# Fitting a minibinder to a bacterial cytochrome c

The target, a cytochrome c from Pseudomonadota: MQRWRRVLVLIAGMSALSAASVHGAPPEDGKAVFERRQDTMKRMGRPLYLGIGRVVKGKAPYGPDTVTAAESVASLASTLDRALFPPGSNVAESKIKPEIFAASEHVDQLIAAVKTAAGKLVPVVRTGDRAAITAAYTAVADACNACHTEFRKEE

The starting design, an 87-residue minibinder: SLDGVPLGQLSEELKDRAMYEFFRDNAREQLPLAEERLAAVDAGDEAERARIERRIRHLREQLAAIAAGTFNPYDPGSVSGFPIRLR

Structure prediction before any mutation:
């Protein structure tokens, strides 16, 4: 959000933004974006599955760490943006279909569903109600998987 | 937390191993359930049959990648087919 406002302020200086890109922000290559995408998934996936999923599956006790994990998931989900999927970031190591880059509005809707489910997770996890936590965790996992299943390369 | 240790105190290697184990255990649990659902799906419901078959294929691929040491739990394409419903 702050980055796009700076860009908007510099509309008359679009050439200056290009110069700043050369100096203060190196050109992003597809590999670097791919690695950042994986890091984002790591930072969200670990608290989601290890912090909450294990509690839901009866492999770990509910406690303050469960709430911390939910807060981490919601905080990281709030930063999700279609910018994690720019053209050229579908390097050979990626298992994502190239169609994701042409489906901009649909991808925005899928991301919004994750953000919504993740935001609802926090107050539910704070209640300690195990059935409600299971449902809210499942809703987040479903939203994530909707995107993953649709854009997975076959093979 | 993992075995009572907060996630922030675990090494990166232990966290990666725990992710591998979480997805392996989940796929082992979900694969026979998906196979049971495929056997029960209405013969005329080709769309549902295809969805279940795709899920089974993805679960098998995930288990094979885990066994081969090539599974990446942080690549969205690697985790597609992850079961979204708990038992």
């Amino acid at each position: 959000m702050q980055r796009w406002r700076r860009v908007l302020v510099l509309i008359a200086g679009m050439s200056a933004l290009s110069a700043a890109s050369v100096h203060g922000a190196p050109p992003e290559d597809g590999k670097a974006v791919f690695e950042r995408r994986q890091d984002t998934m790591k930072r969200m996936g670990r608290p989601l599955y290890l912090g909450i999923g294990r509690v839901v599956k009866g492999k770990a006790p509910y406690g303050p760490d469960t709430v911390t994990a939910a807060e981490s998931v919601a905080s990281l989900a709030s930063t999700l943006d279609r910018a994690l999927f720019p053209p050229g970031s579908n390097v050979a190591e990626s298992k994502i279909k190239p169609e994701i880059f042409a489906a901009s509005e649909h991808v925005d809707q899928l991301i919004a569903a994750v953000k919504t489910a993740a935001g609802k997770l926090v107050p539910v996890v704070r209640t300690g109600d195990r059935a409600a936590i299971t449902a809210a965790y499942t809703a987040v996992a479903d939203a994530c998987n909707a995107c993953h299943t649709e854009f997975r390369k076959e093979e | 937390s993992l075995d009572g240790v907060p996630l922030g105190q675990l090494s990166e290697e232990l966290k990666d191993r725990a992710m591998y184990e979480f997805f392996r255990d989940n796929a082992r649990e979900q694969l026979p359930l998906a196979e049971e659902r495929l056997a029960a799906v209405d013969a005329g419901d080709e769309a549902e049959r295809a969805r279940i078959e795709r899920r089974i294929r993805h679960l098998r691929e995930q288990l094979a990648a885990i066994a081969a040491g090539t599974f990446n739990p942080y690549d969205p394409g690697s985790v597609s087919g992850f079961p979204i419903r708990l038992r």

In the starting model, the binder's first helix laid M19, F22 and F23 over a patch around the target's Y49 and L50, flanked by salt bridges to target R46 and K57. The second helix met target R152 and E154, while loops near both ends of the binder added further contacts.

Every structure here, and every verdict on binding, was computed rather than measured. Each round altered the working design, meaning the best so far, and only improvements were carried forward.

## The loop after the second helix

Round 1 tried G77Y, with which the binder was expected to bind about as tightly. Glycine had only grazed the target's K95 and R152. Tyrosine lay against target K95, I96 and H148 and made a backbone hydrogen bond to R152, but the pose shifted, and the extra contact brought no clear benefit.

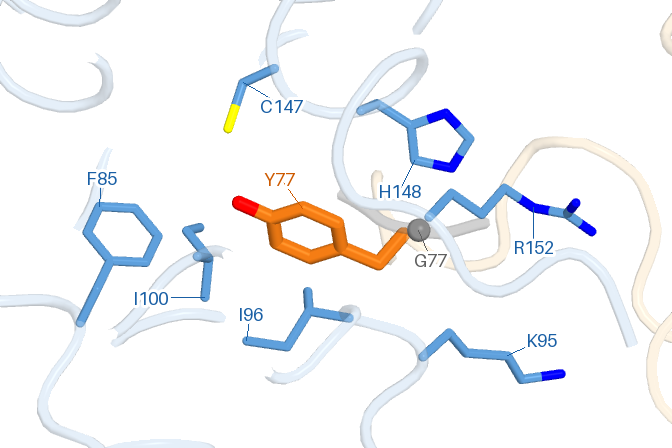
G77Y, with the old residue in gray, the new one in orange, and target residues including K95, I96, H148 and R152 in blue. Only one of the repeated predictions is pictured each time, with dashes for its possible hydrogen bonds; a bond that most other predictions lack is treated as absent in the text.

Swapped into the working design in round 2, P76I boosted predicted binding. Proline had hardly reached the target's M41, whereas isoleucine nestled among target M41, F85, I96 and H148. A branched hydrocarbon probably suited this largely nonpolar pocket. Binder D75 also gained a hydrogen bond to target S94, and binder E12 a salt bridge to target K42. P76I was kept.

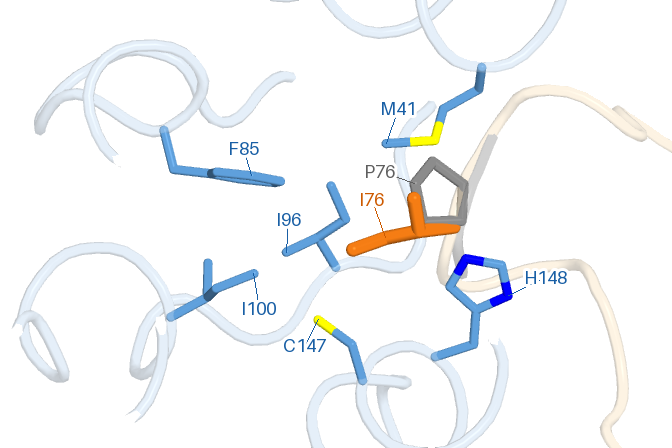
P76I among the target's M41, F85, I96 and H148.

## The two helices and loop position 79

In round 3, the prediction for E12P was that affinity would hold roughly steady. This first-helix glutamate had formed salt bridges with target K42 and R46, while proline merely brushed R46. Those bridges appeared dispensable, perhaps because binder D16 also paired with R46.

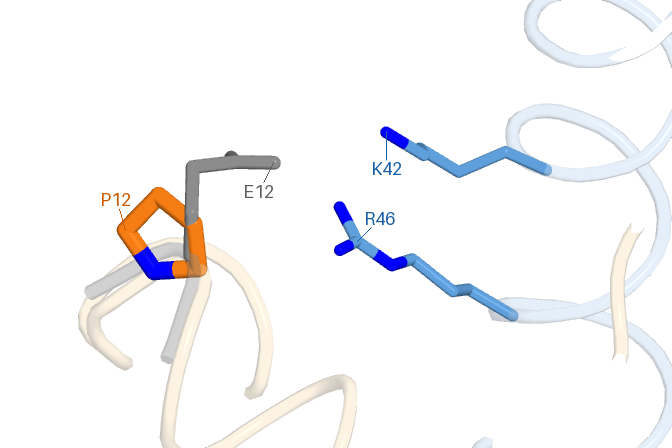
E12P beside the target's K42 and R46.

With V79M, in round 4, the binder was expected to bind less tightly. Valine had sat lightly against target N145, H148 and R152. Methionine reached target Y49 and made a backbone hydrogen bond to N145, but binder N72 and Y74 lost hold of target Q38. Accommodating the longer side chain may have disturbed the rest of the loop.

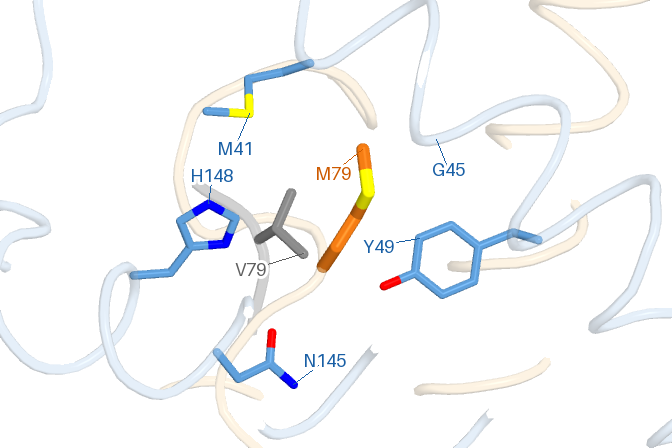
V79M with the target's M41, Y49, N145 and H148.

Round 5 placed H58F in the second helix and left predicted binding essentially unaltered. Both rings rested on target R152, suggesting that either flat side chain could serve. Binder S80 gained contact with target H148, while binder S78 lost a backbone hydrogen bond to R152.

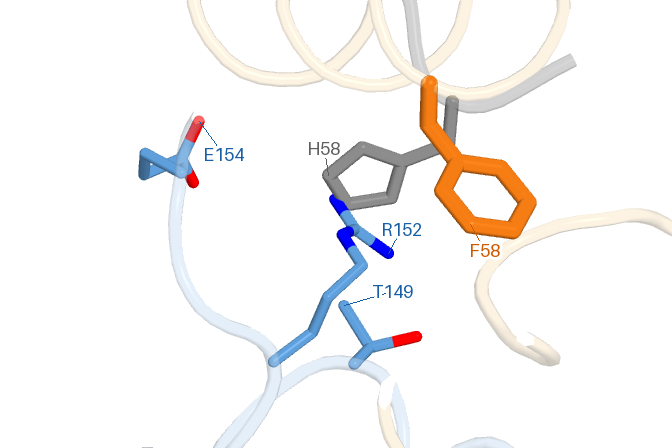
H58F near the target's T149, R152 and E154.

For a binder carrying V79A, round 6 predicted a fall in affinity. Alanine, like valine, made only glancing contact, yet the salt bridges from binder R57 and E61 to target E154 and R152 disappeared. With both longer and shorter replacements faring worse, valine's shape may have helped to position the loop.

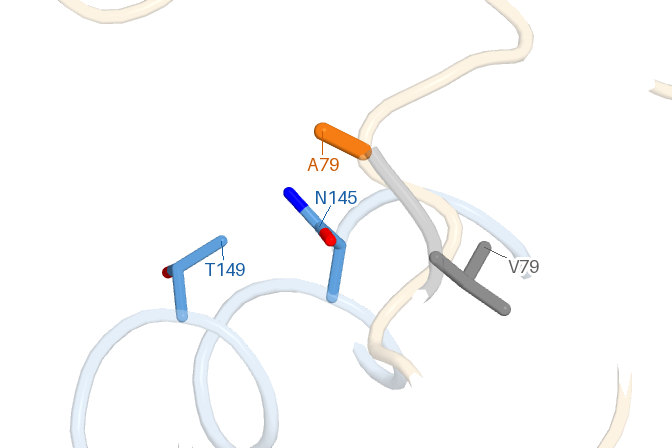
V79A near the target's N145 and T149, with the old binder laid onto the new pose.

Round 7 combined D3K/V79Q, and the binder was expected to bind far less tightly. Near the N-terminus, aspartate had skimmed target R54, and lysine now leaned on target K59. Glutamine lost valine's light contacts, and the pose shifted. This fitted a preference for valine at 79, although a lysine beside another positive charge could also have contributed.

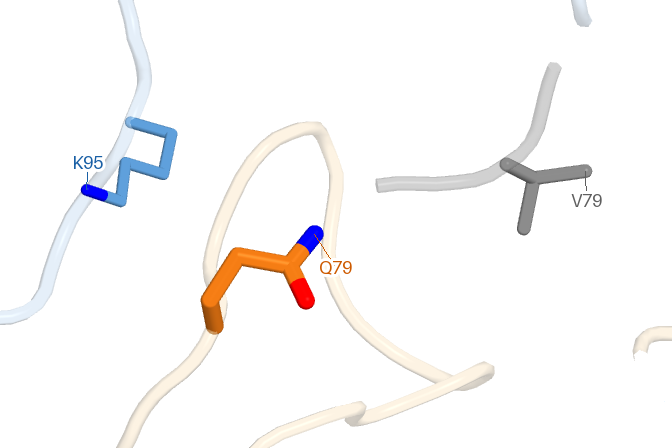
V79Q and the target's K95, with the old binder superimposed on the new pose.

## Around the target's Q38, R46 and S94

Introduced together in round 8, E12L/Y74L severely impaired predicted binding. Binder Y74 had covered target Q38, M41 and K42 and hydrogen-bonded to R46; leucine only grazed K42. Binder L12 could not replace glutamate's salt bridges, and the pose moved. Since E12P had been tolerated, losing the tyrosine was the likelier cause, though it was not tested alone.

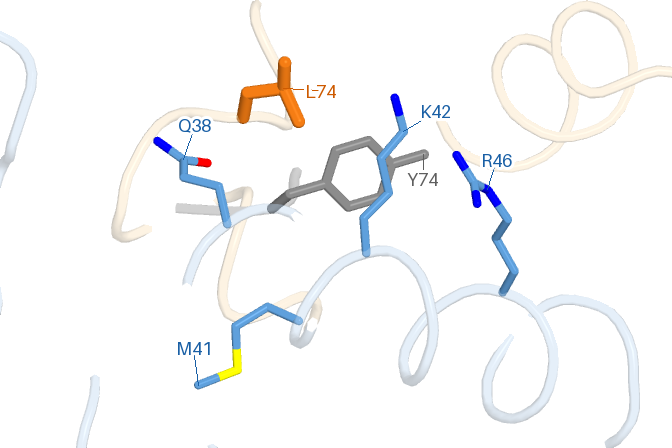
Y74L with the target's Q38, M41, K42 and R46.

Round 9 brought D75G/G81S, and computed affinity fell. Binder D75 had hydrogen-bonded to target S94 and the backbone of K95, which glycine had no side chain to reproduce. Serine at 81 lost even the glycine's faint contact with target N145 and T149. The pose shifted, and either change could have been responsible.

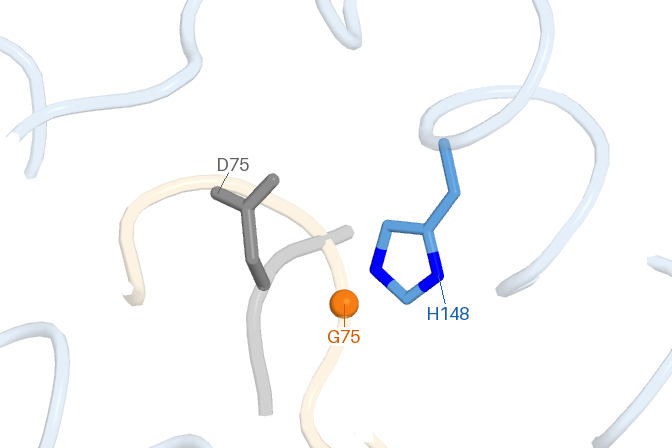
D75G near the target's H148, with the old binder laid onto the new pose.

With D75E, in round 10, the binder was expected to bind far less tightly. Glutamate kept the charge but lay against target Q38, abandoning the hydrogen bonds to S94 and K95. Such bonds depend on distance and angle, so one extra methylene was apparently enough to spoil the fit.

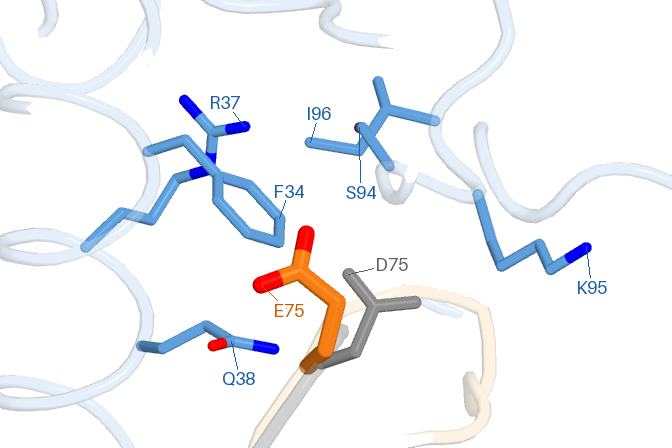
D75E with the target's Q38, S94, K95 and I96.

In round 11, D16Y sharply weakened predicted binding. The first-helix aspartate had formed a salt bridge with target R46, while tyrosine found no lasting partner. Binder K15 also lay near that arginine, so D16 may have been needed to offset the local positive charge.

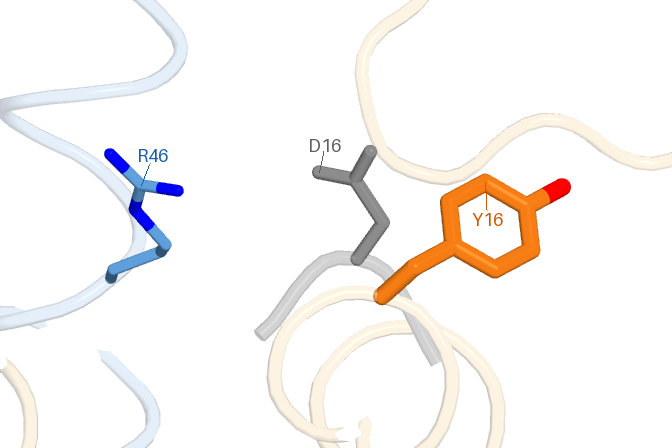
D16Y and the target's R46.

## The N-terminal loop and the target's L50

Round 12 paired L7Y/N26T, and affinity was predicted to rise. Leucine had touched target L50, whereas tyrosine spread across R46, P47, L50 and G51. Nearby, binder D3 gained a salt bridge to target K59, and binder L2 and G4 gained backbone hydrogen bonds to target R54 and K59. In the first helix, threonine gave up asparagine's hydrogen bond to target K57. The broad ring settling onto the target helix was a plausible source of the gain, but neither change was isolated. Both joined the working design.

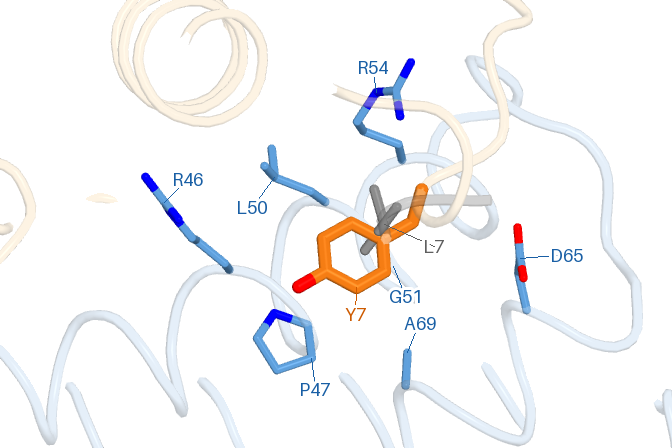
L7Y with the target's R46, P47, L50 and G51, the old binder superimposed on the new pose.

## The target's C-terminal stretch and the R46 patch

With V79M/R85K, in round 13, the binder was expected to bind less tightly. Binder V79 now rested on target H148. Methionine added target M41, but binder N72 and D75 lost their hydrogen bonds to target Q38 and S94. Lysine dropped arginine's slight contact with target D142. The result echoed V79M alone, without excluding a cost from R85K.

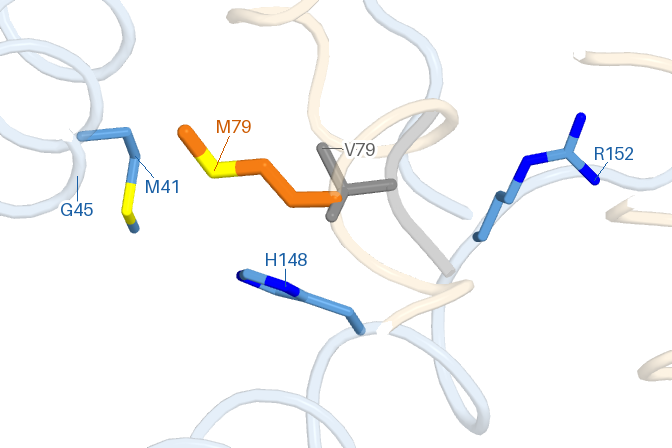
V79M beside the target's M41, G45, H148 and R152.

Swapped in for round 14, F82Y made little difference to predicted binding. Phenylalanine had lain against target Y49, Y137 and A141, with a backbone hydrogen bond to N145, while tyrosine held no consistent contact. Binder P83 and I84 picked up target D142 and Y137, possibly compensating.

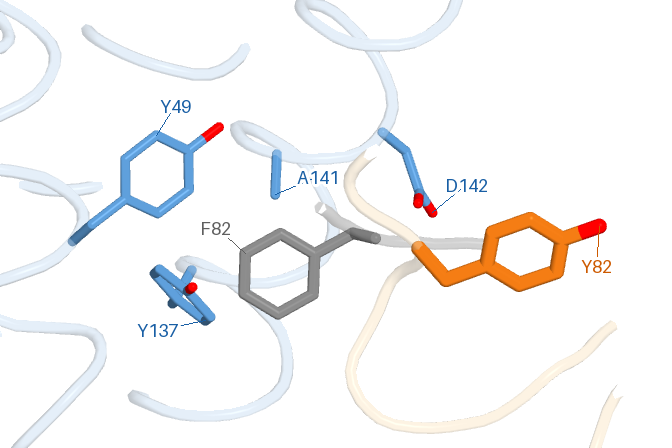
F82Y with the target's Y49, Y137, A141 and D142.

When the binder carried E12D/V79M in round 15, its modelled affinity fell. Aspartate preserved the salt bridge and backbone hydrogen bond to target R46. Methionine touched target Y49 as well as H148, and binder N72 and D75 again lost their bonds to target Q38 and S94, pointing to V79M as the probable cause.

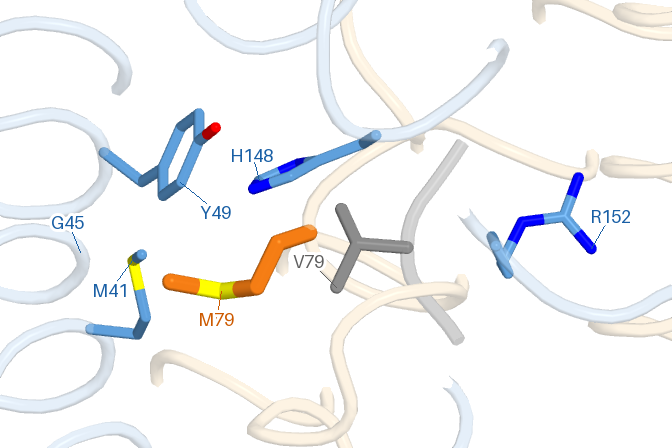
V79M among the target's M41, Y49, H148 and R152.

Round 16 tried Q9W/Y74K, with which the binder was expected to bind less tightly. Glutamine had only brushed target D65, but tyrosine had engaged target Q38, K42 and R46. Neither replacement found a stable contact, and the pose shifted. Lysine was plausibly unwelcome in that positive patch, though tryptophan's share remained unknown.

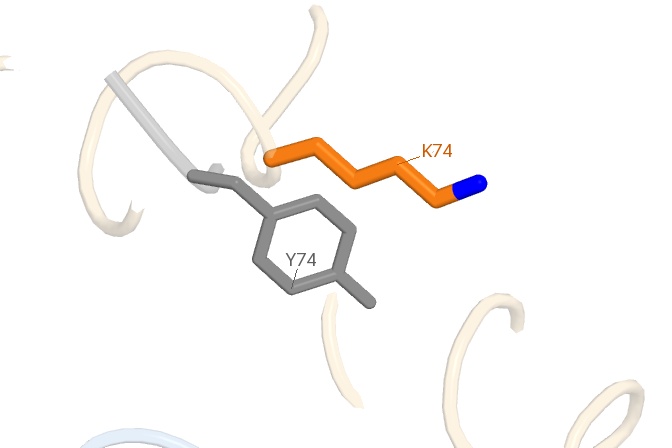
Y74K, with the old binder laid onto the new pose and no target residue close enough to draw.

In round 17, E12N/E61D impaired predicted binding. Neutral asparagine kept only a faint contact with target R46. Binder E61 had formed a salt bridge with target R152 and touched E155, and the shorter aspartate held neither. Lost reach at 61 was a reasonable explanation, but the pair could not be separated.

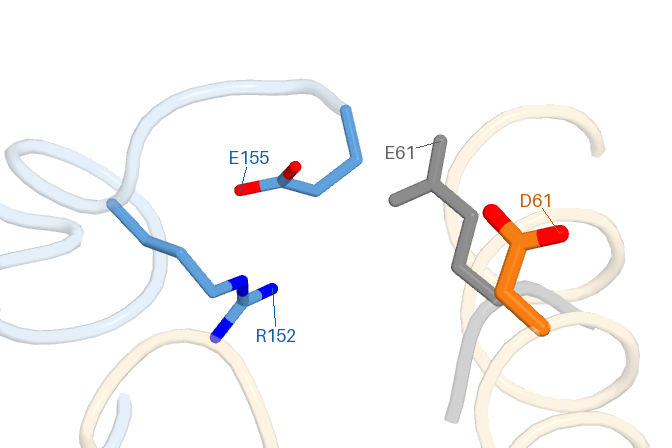
E61D near the target's R152 and E155.

## What this target wants

The best design carried L7Y/N26T/P76I and was predicted to bind far better than the start, with a confidently modelled interface.

Its sequence: SLDGVPYGQLSEELKDRAMYEFFRDTAREQLPLAEERLAAVDAGDEAERARIERRIRHLREQLAAIAAGTFNPYDIGSVSGFPIRLR

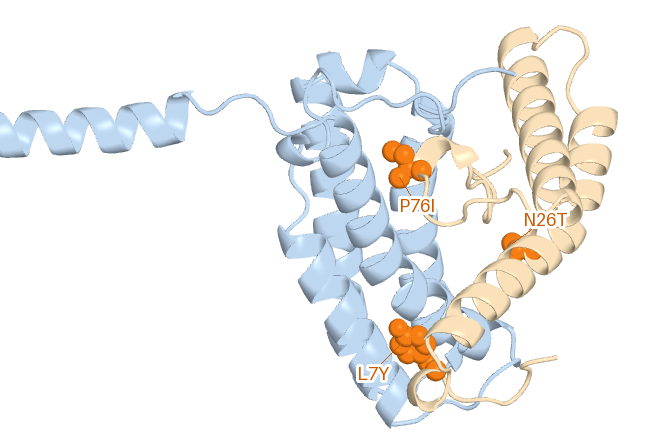
The whole final complex, with the target in pale blue, the binder in pale orange, and the side chains changed by L7Y/N26T/P76I as orange spheres.

The predictions favored a branched hydrophobic residue at binder position 76, filling the target's M41, F85, I96 and H148 pocket. They also favored tyrosine at 7, tested only alongside T26, across target R46 to G51. Binder M19, F22 and F23 covered the Y49 patch in both the starting and final models, but were never varied.

Among polar contacts, the predictions favored aspartate at binder 16 for target R46, and aspartate specifically at binder 75 for target S94 and K95. Paired changes also supported keeping binder Y74 against target Q38, K42 and R46, and the longer acid, glutamate, at binder 61 for target R152. Binder positions 12, 58, 77 and 82 each tolerated a substitution without gaining from it.

The predictions argued against replacing binder V79, removing the charge at 16, or lengthening the acid at 75. Extra contact at one residue was a poor guide when its neighbors lost their own.